Recognition of a Bacillaceae globin by a nanobody

A protein surface that mixes apolar side chains with charges and exposed backbone poses a double problem: a partner must cover the apolar parts while compensating the polar groups for the water they lose. The site studied here, on a globin from Bacillaceae, presented such a mixture across several helices and loops.

Target sequence: MFDETKSPYYLLGEKQGIEKLVTTFYSLVSKDPLLSPLFPDDLTETAYKQTRFLSQFFGGPPLYTEEFGHPMLRARHMPFPITNTHAKAWINCMERAMTIQKLEPELQEFLLSRLKMTAYHMVNTNEDSERGENADTV

Starting nanobody: QLQLVESGGGLVQAGGSLRLSCTASGSVTAMGWFRQGPGKEREFVAYIIVKVGSMYYADSVKGRFTISRDNAKNTLYLQMNSLKSEDTAVYYCAAARTFLSSDSPVWGKGTRVTVSS

Predicted structure:
Amino acid sequence: MFDETKSPYYLLGEKQGIEKLVTTFYSLVSKDPLLSPLFPDDLTETAYKQTRFLSQFFGGPPLYTEEFGHPMLRARHMPFPITNTHAKAWINCMERAMTIQKLEPELQEFLLSRLKMTAYHMVNTNEDSERGENADTV
Amino acid sequence: QLQLVESGGGLVQAGGSLRLSCTASGSVTAMGWFRQGPGKEREFVAYIIVKVGSMYYADSVKGRFTISRDNAKNTLYLQMNSLKSEDTAVYYCAAARTFLSSDSPVWGKGTRVTVSS
Repeated sequence: MFDETKSPYYLLGEKQGIEKLVTTFYSLVSKDPLLSPLFPDDLTETAYKQTRFLSQFFGGPPLYTEEFGHPMLRARHMPFPITNTHAKAWINCMERAMTIQKLEPELQEFLLSRLKMTAYHMVNTNEDSERGENADTV
Repeated sequence: QLQLVESGGGLVQAGGSLRLSCTASGSVTAMGWFRQGPGKEREFVAYIIVKVGSMYYADSVKGRFTISRDNAKNTLYLQMNSLKSEDTAVYYCAAARTFLSSDSPVWGKGTRVTVSS
């Protein structure tokens, strides 16, 4: 059982610990056939932004907002329709990254529950079937 | 900074065709088209995921519109056939550098398409 009197930011090892988690996460993303096409080949900027976002999301300093402005995680932030399948793949990669980093199981479950809420808010108002029903055949 | 330059709009009779173009100034992971008709909210038309070529269409344009991309020219196309008066709108190109936790997409200035009856 993790110490709930500390923010997840500190329990993860602050910015440095979150950076290690993010690095592991993107190594998995780069190998995932559903996710890798959705990210640039050079993940340096992507990982930098993600480290700052997750630091803030888990109760650390407002590192993302200070540099990039308020994070917009609703559907309007990403106007292209994203699917539940993409969100599930994203969560799966993050869960695997947490396991590789040997996060305490109850901490991992807590973090994933919060990330799932955020990831499914990013799913566009369009249903998966409205995204172009014939695109899956290509 | 990533910039998008659109062209190809104009006046066309119902049943006719137009081809829209959009050139991106840098690397993108997805590009697409949206449109805003008179008195309506902006709506999705079509997009393509650059690396794999997966194409997605709104139901209202399936079978009539074709999205495509010339990777060498970093240029997105929308071939619009069998145009209807309902297709009258300002068409916007949009591009994303990444999904999930990404910044806002980049939008073009738009190109007007008018379909006369």

All structures were predicted, and each effect on binding came from a computed assessment of the interface rather than from an experiment. Residues are numbered sequentially along each chain, without an antibody numbering scheme.

In the starting model, nanobody residues A30, F34, Y47 and A96 gathered around target F80, while T29, I49, K51 and V52 met the target segment from P37 to D41. Nanobody F99 and L100, in the third binding loop (CDR3), reached target I82. Each variant was compared with the working design, the best sequence up to that point.

1. With A96->H, near the base of CDR3, predicted affinity fell. The alanine methyl group had rested against target F80, whereas the histidine variant could not be placed on the target with confidence. A larger, more polar ring may have been hard to fit beside the phenylalanine. Alanine was retained.

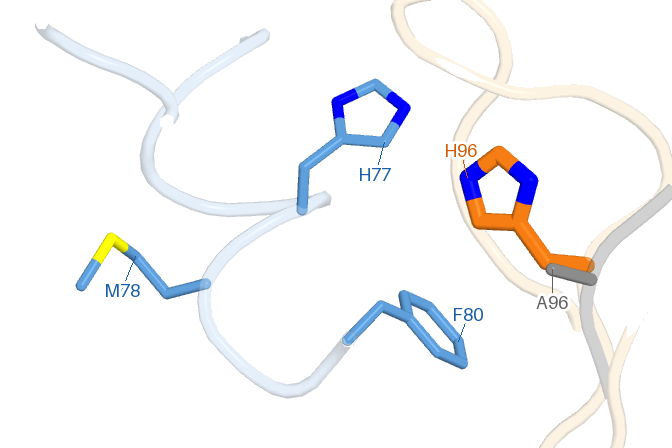
A96->H beside target H77, M78 and F80, with the old side chain in gray, the new one in orange and target residues in blue. These views use one predicted model apiece and draw its polar contacts as dashes; the text follows the consensus of the predictions, so the two can differ.

2. The mutation G32->D, just after the first binding loop, made predicted affinity fall steeply. Glycine had only grazed target F80, and no reliable binding geometry emerged for aspartate. Burying a carboxylate near an aromatic ring without a compensating partner is costly, which offered a plausible reason. Glycine stayed.

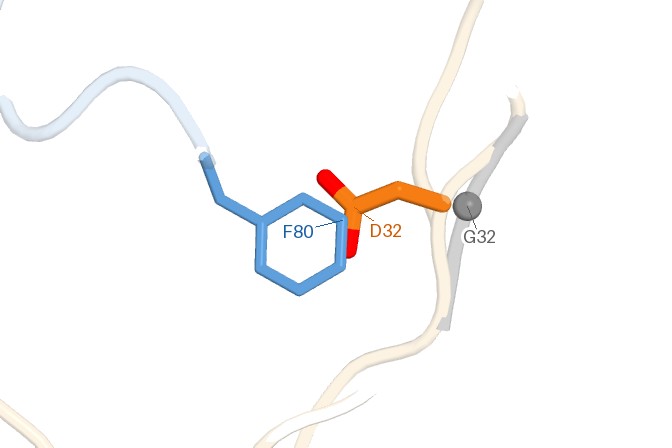
G32->D near target F80, with the variant laid onto the working design's pose.

3. Predicted affinity was essentially unchanged by P105->T, late in CDR3. Proline had lain against target P79; threonine found no persistent partner, and the nanobody shifted on the target. The contact between the two prolines therefore seemed dispensable, but the variant offered no advantage and was not adopted.

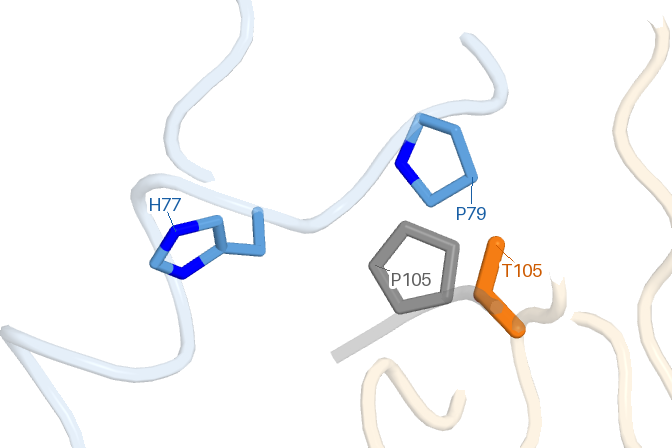
P105->T with target H77 and P79.

4. Under G32->W, predicted affinity decreased. The marginal contact of glycine with target F80 gave way to a complex too uncertain to interpret. Because tryptophan is uncharged, the result suggested that charge was not the only difficulty at this position and that space was also limited. The working design kept glycine.

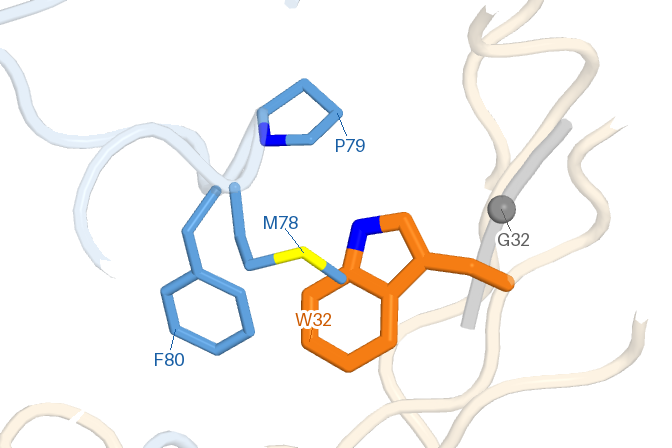
G32->W with target M78, P79 and F80.

5. The pair Y47->W/K51->E, in and around the second binding loop, produced a large decrease in predicted affinity and was set aside. Tyrosine had covered target F80 and P81 and hydrogen-bonded to the P81 backbone. Lysine had touched target P37, bonded to the F39 backbone and formed a salt bridge with D41. The variant had no dependable pose. Repulsion between glutamate and target D41 was a reasonable suspicion, but could not be separated from the effect of replacing tyrosine.

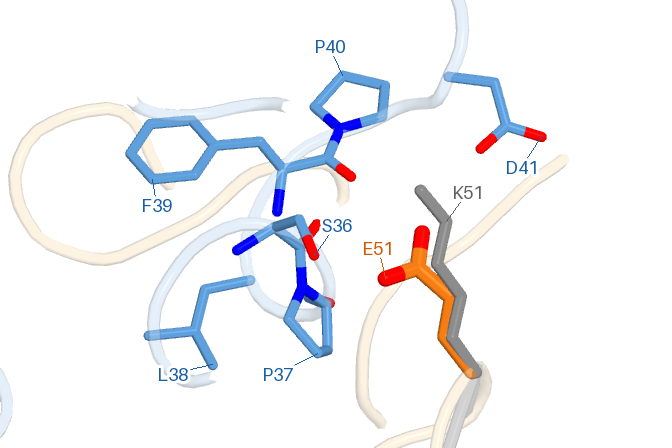
K51->E beside target S36 through D41, with the variant laid onto the working design's pose.

6. When G32->N was tested, predicted affinity fell. The model could not settle where this variant bound, so no new contact could be compared with glycine's faint approach to target F80. Charged, aromatic and neutral polar replacements had now all fared worse, suggesting a need for the small size or backbone freedom of glycine, which remained.

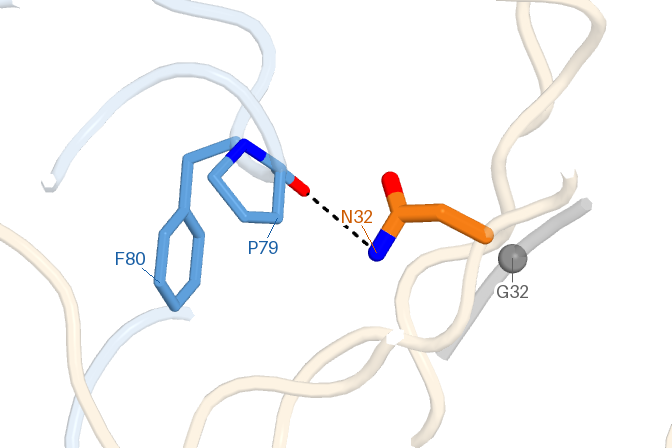
G32->N with target P79 and F80.

7. With I49->L, in the second binding loop, predicted affinity rose. Isoleucine had contacted target P37 and L38, while leucine touched only L38 in a shifted pose. Nanobody K51 left target P37, gained a hydrogen bond to the S36 backbone and lay against D41, and nanobody A96 reached target M78. Target P81 lost its contact with nanobody F44 and its hydrogen bond from nanobody Y47. Since the isomers differ in branching and not in size, the benefit probably came from this reseating. The variant became the working design.

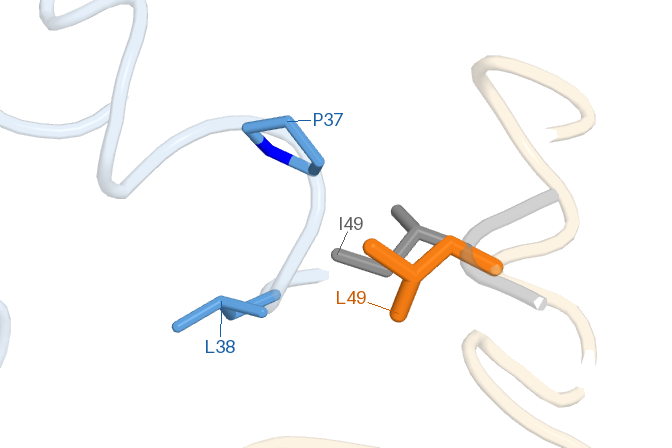
I49->L with target P37 and L38.

8. After T29->D, in the first binding loop, predicted affinity decreased sharply. Threonine had fitted against target L38 and F39, but the aspartate variant yielded no trustworthy arrangement. Exchanging a methyl-bearing side chain for a strongly hydrated charge was probably unsuited to these apolar neighbours. Threonine was kept.

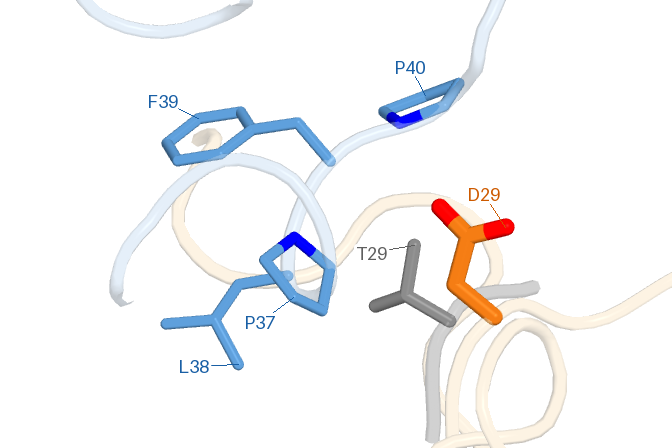
T29->D with target P37, L38, F39 and P40.

9. The pair M31->I/S102->Y increased predicted affinity. Nanobody residue 31 only brushed target F80 in either form. In CDR3, serine had by now come to lie against target F53 and Y64, hydrogen-bonding to the latter. Tyrosine spread across target Q50, F53, Y64, P71 and L73 and hydrogen-bonded to Q50. A ring with a polar tip appeared well matched to this largely apolar patch, although neither mutation was tested alone. Both were carried forward.

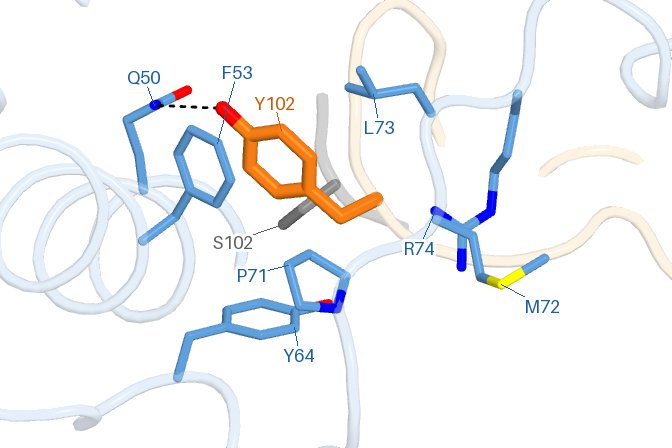
S102->Y among target Q50, F53, Y64 and P71 through R74.

10. Predicted affinity fell markedly with T29->L. Where threonine had met target L38 and F39, leucine met F39 and P40, and the pose moved. Nanobody K51 lost a hydrogen bond to target S36, while nanobody A96 and Y102 parted from target M78 and P71, respectively. Apolar character was evidently insufficient, and the longer side chain may have displaced the surrounding interface. The mutation was discarded.

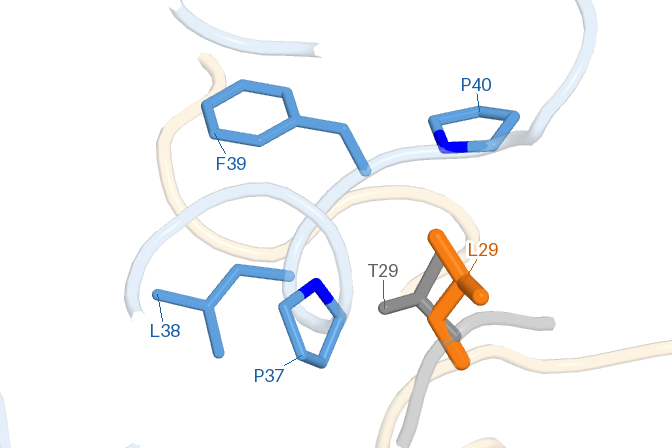
T29->L beside target P37 through P40.

11. The mutation L49->W brought a large fall in predicted affinity. Tryptophan touched target L38, as leucine had, but the nanobody was repositioned. Its F99 exchanged target F80 for F39 and H86, its D103 gained a backbone hydrogen bond to target Y64, and its K51 lost a bond to target S36. The indole seemed too bulky to preserve the earlier fit, despite the new contacts. Leucine stayed.

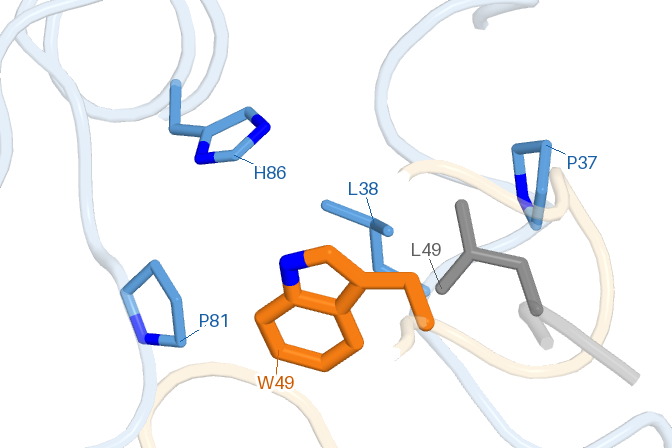
L49->W with target P37, L38, P81 and H86.

12. For F99->R/Y102->P, both in CDR3, predicted affinity decreased greatly. Arginine preserved the main-chain hydrogen bond with target L38 and the contacts with L38 and F80, but lost I82 while bonding to the P81 backbone. Proline retained target F53, Y64 and P71 and made a main-chain bond with M72, but gave up Q50 and L73. The new backbone bonds apparently did not repay the loss of aromatic packing, though each mutation's share was unresolved. Neither was kept.

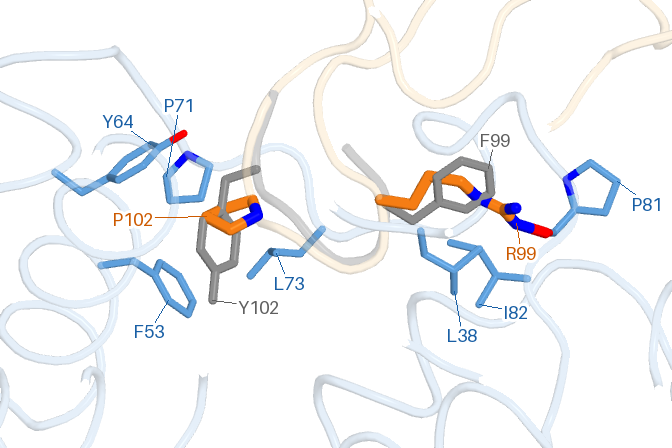
F99->R/Y102->P with target L38, F53, Y64, P71, L73, P81 and I82.

13. With G32->H/S101->F, predicted affinity fell steeply. Unlike glycine, histidine pressed against target P79 and F80 and hydrogen-bonded to the P79 backbone. Serine had scarcely reached target M72 and M122, whereas phenylalanine contacted W90, T118 and M122. However, the pose shifted, separating nanobody F34 from target P79 and F80, and nanobody Y47 from F80. The local gains may have cost the aromatic enclosure of target F80, consistent with the earlier glycine replacements, although either mutation could have contributed. Both were dropped.

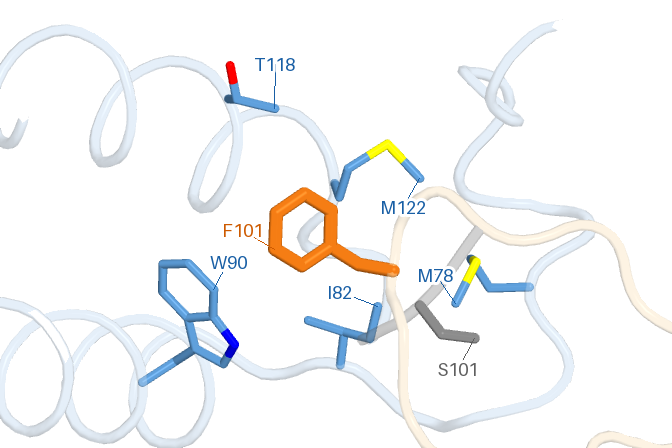
S101->F with target M78, I82, W90, T118 and M122.

14. Predicted affinity decreased with V52->N/Y102->F. Asparagine, in the second binding loop, maintained valine's contact with target P37. Phenylalanine lacked the hydrogen bond to target Q50 and kept only F53 among tyrosine's partners, while nanobody F99 lost target I82. The tyrosine hydroxyl may have held the ring in place, but a penalty from the more polar asparagine could not be excluded. The working design was unchanged.

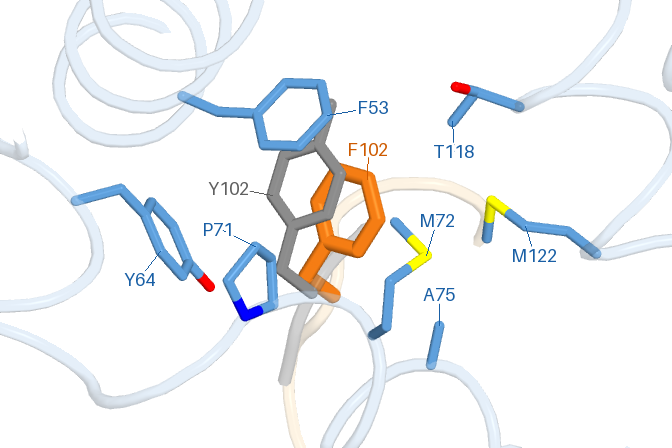
Y102->F with target F53, Y64, P71, M72, A75, T118 and M122.

15. After L100->F, in the middle of CDR3, predicted affinity rose. Leucine had contacted target I82 and W90; phenylalanine kept both and extended to F39, H86, A87 and M122. Nanobody D103 also gained a backbone hydrogen bond to target Y64. The larger, flat side chain appeared to fill a mostly hydrophobic pocket that leucine had only partly occupied. The mutation joined the working design.

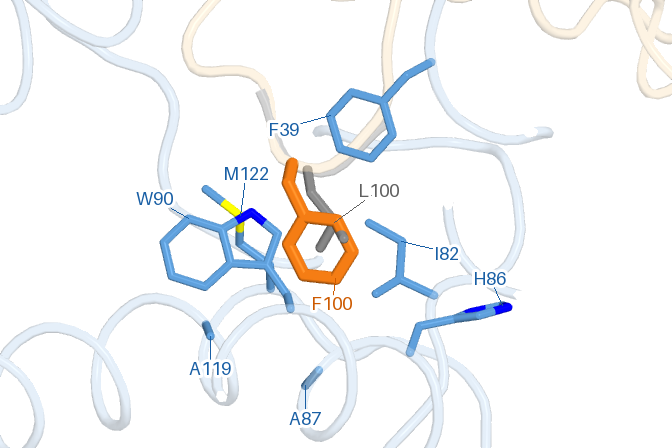
L100->F among target F39, I82, H86, A87, W90, A119 and M122.

16. The mutation T29->W decreased predicted affinity severely. Tryptophan kept target L38 but exchanged F39 for F80. Nanobody F99 lost target F80 and instead met L35, F39 and H86, while nanobody F100 lost target F39. The indole may have competed with CDR3 for the same surface. Together with the aspartate and leucine variants, this pointed to a compact, uncharged residue, and threonine remained.

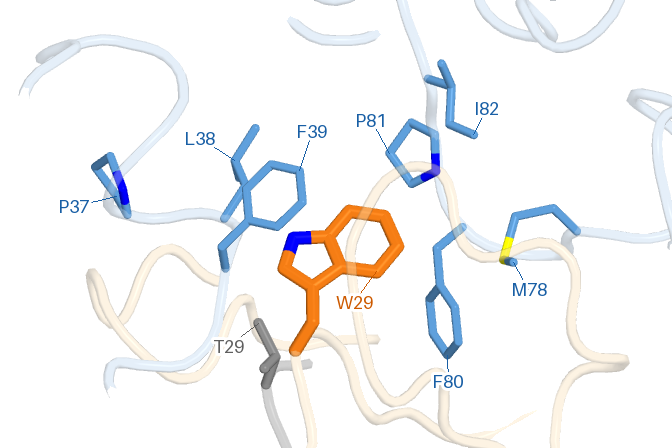
T29->W with target P37, L38, F39, M78, F80, P81 and I82.

17. Under F99->T/Y102->G, predicted affinity fell. Threonine preserved the main-chain bond and contact with target L38 and touched M78, but lost F80 and I82. Glycine retained only the main-chain bond that tyrosine had by then formed with target M72. The salt bridge from nanobody R97 to target E45 also disappeared. Backbone pairing thus survived without the rings but apparently could not replace their packing. The two effects were not separated, and neither mutation was retained.

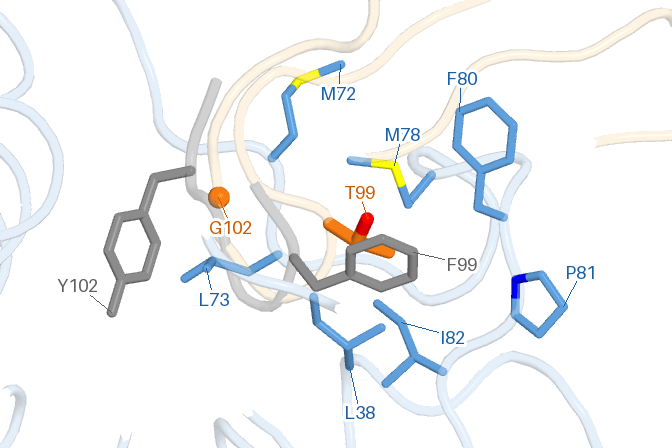
F99->T/Y102->G with target L38, M72, L73, M78, F80, P81 and I82.

The best design in the series carried M31->I/I49->L/L100->F/S102->Y, and its predicted affinity was far above that of the starting nanobody.

Final sequence: QLQLVESGGGLVQAGGSLRLSCTASGSVTAIGWFRQGPGKEREFVAYILVKVGSMYYADSVKGRFTISRDNAKNTLYLQMNSLKSEDTAVYYCAAARTFFSYDSPVWGKGTRVTVSS

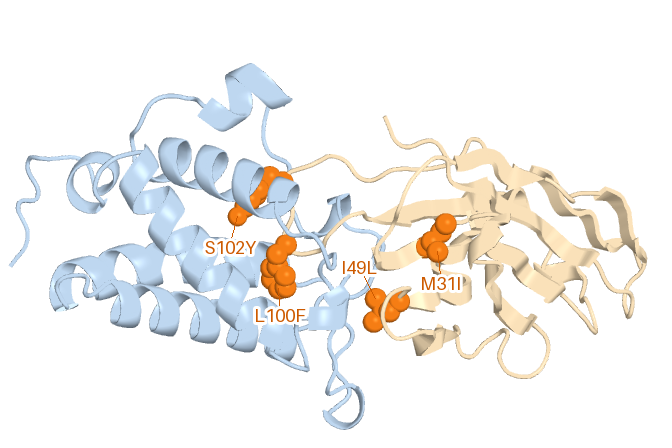
The whole final complex, with the target in pale blue, the nanobody in pale orange and side chains that differ from the start as orange spheres.

The predictions favored a binder with an aromatic CDR3: F99 against target L38, F80 and I82, F100 in the pocket around target W90, and Y102 across target F53 and Y64 with a hydrogen bond to Q50. Of these, only the nanobody's F100 was supported by a single mutation. In the preferred model, nanobody F34 and Y47 flanked target F80, and nanobody K51, R97 and D103 paired with target D41, E45 and K49, respectively.

Elsewhere the predictions favored restraint in the nanobody: glycine at 32 and alanine at 96 beside target F80, and threonine at 29 and leucine at 49 beside target L38. Position 105 tolerated threonine. They disfavored added bulk at the first four positions, acidic residues at 29 or 32, and combinations that reversed the charge at 51 or removed the rings at 99 and 102. A larger side chain was favored where it appeared to fill available space while leaving its neighbours' contacts intact.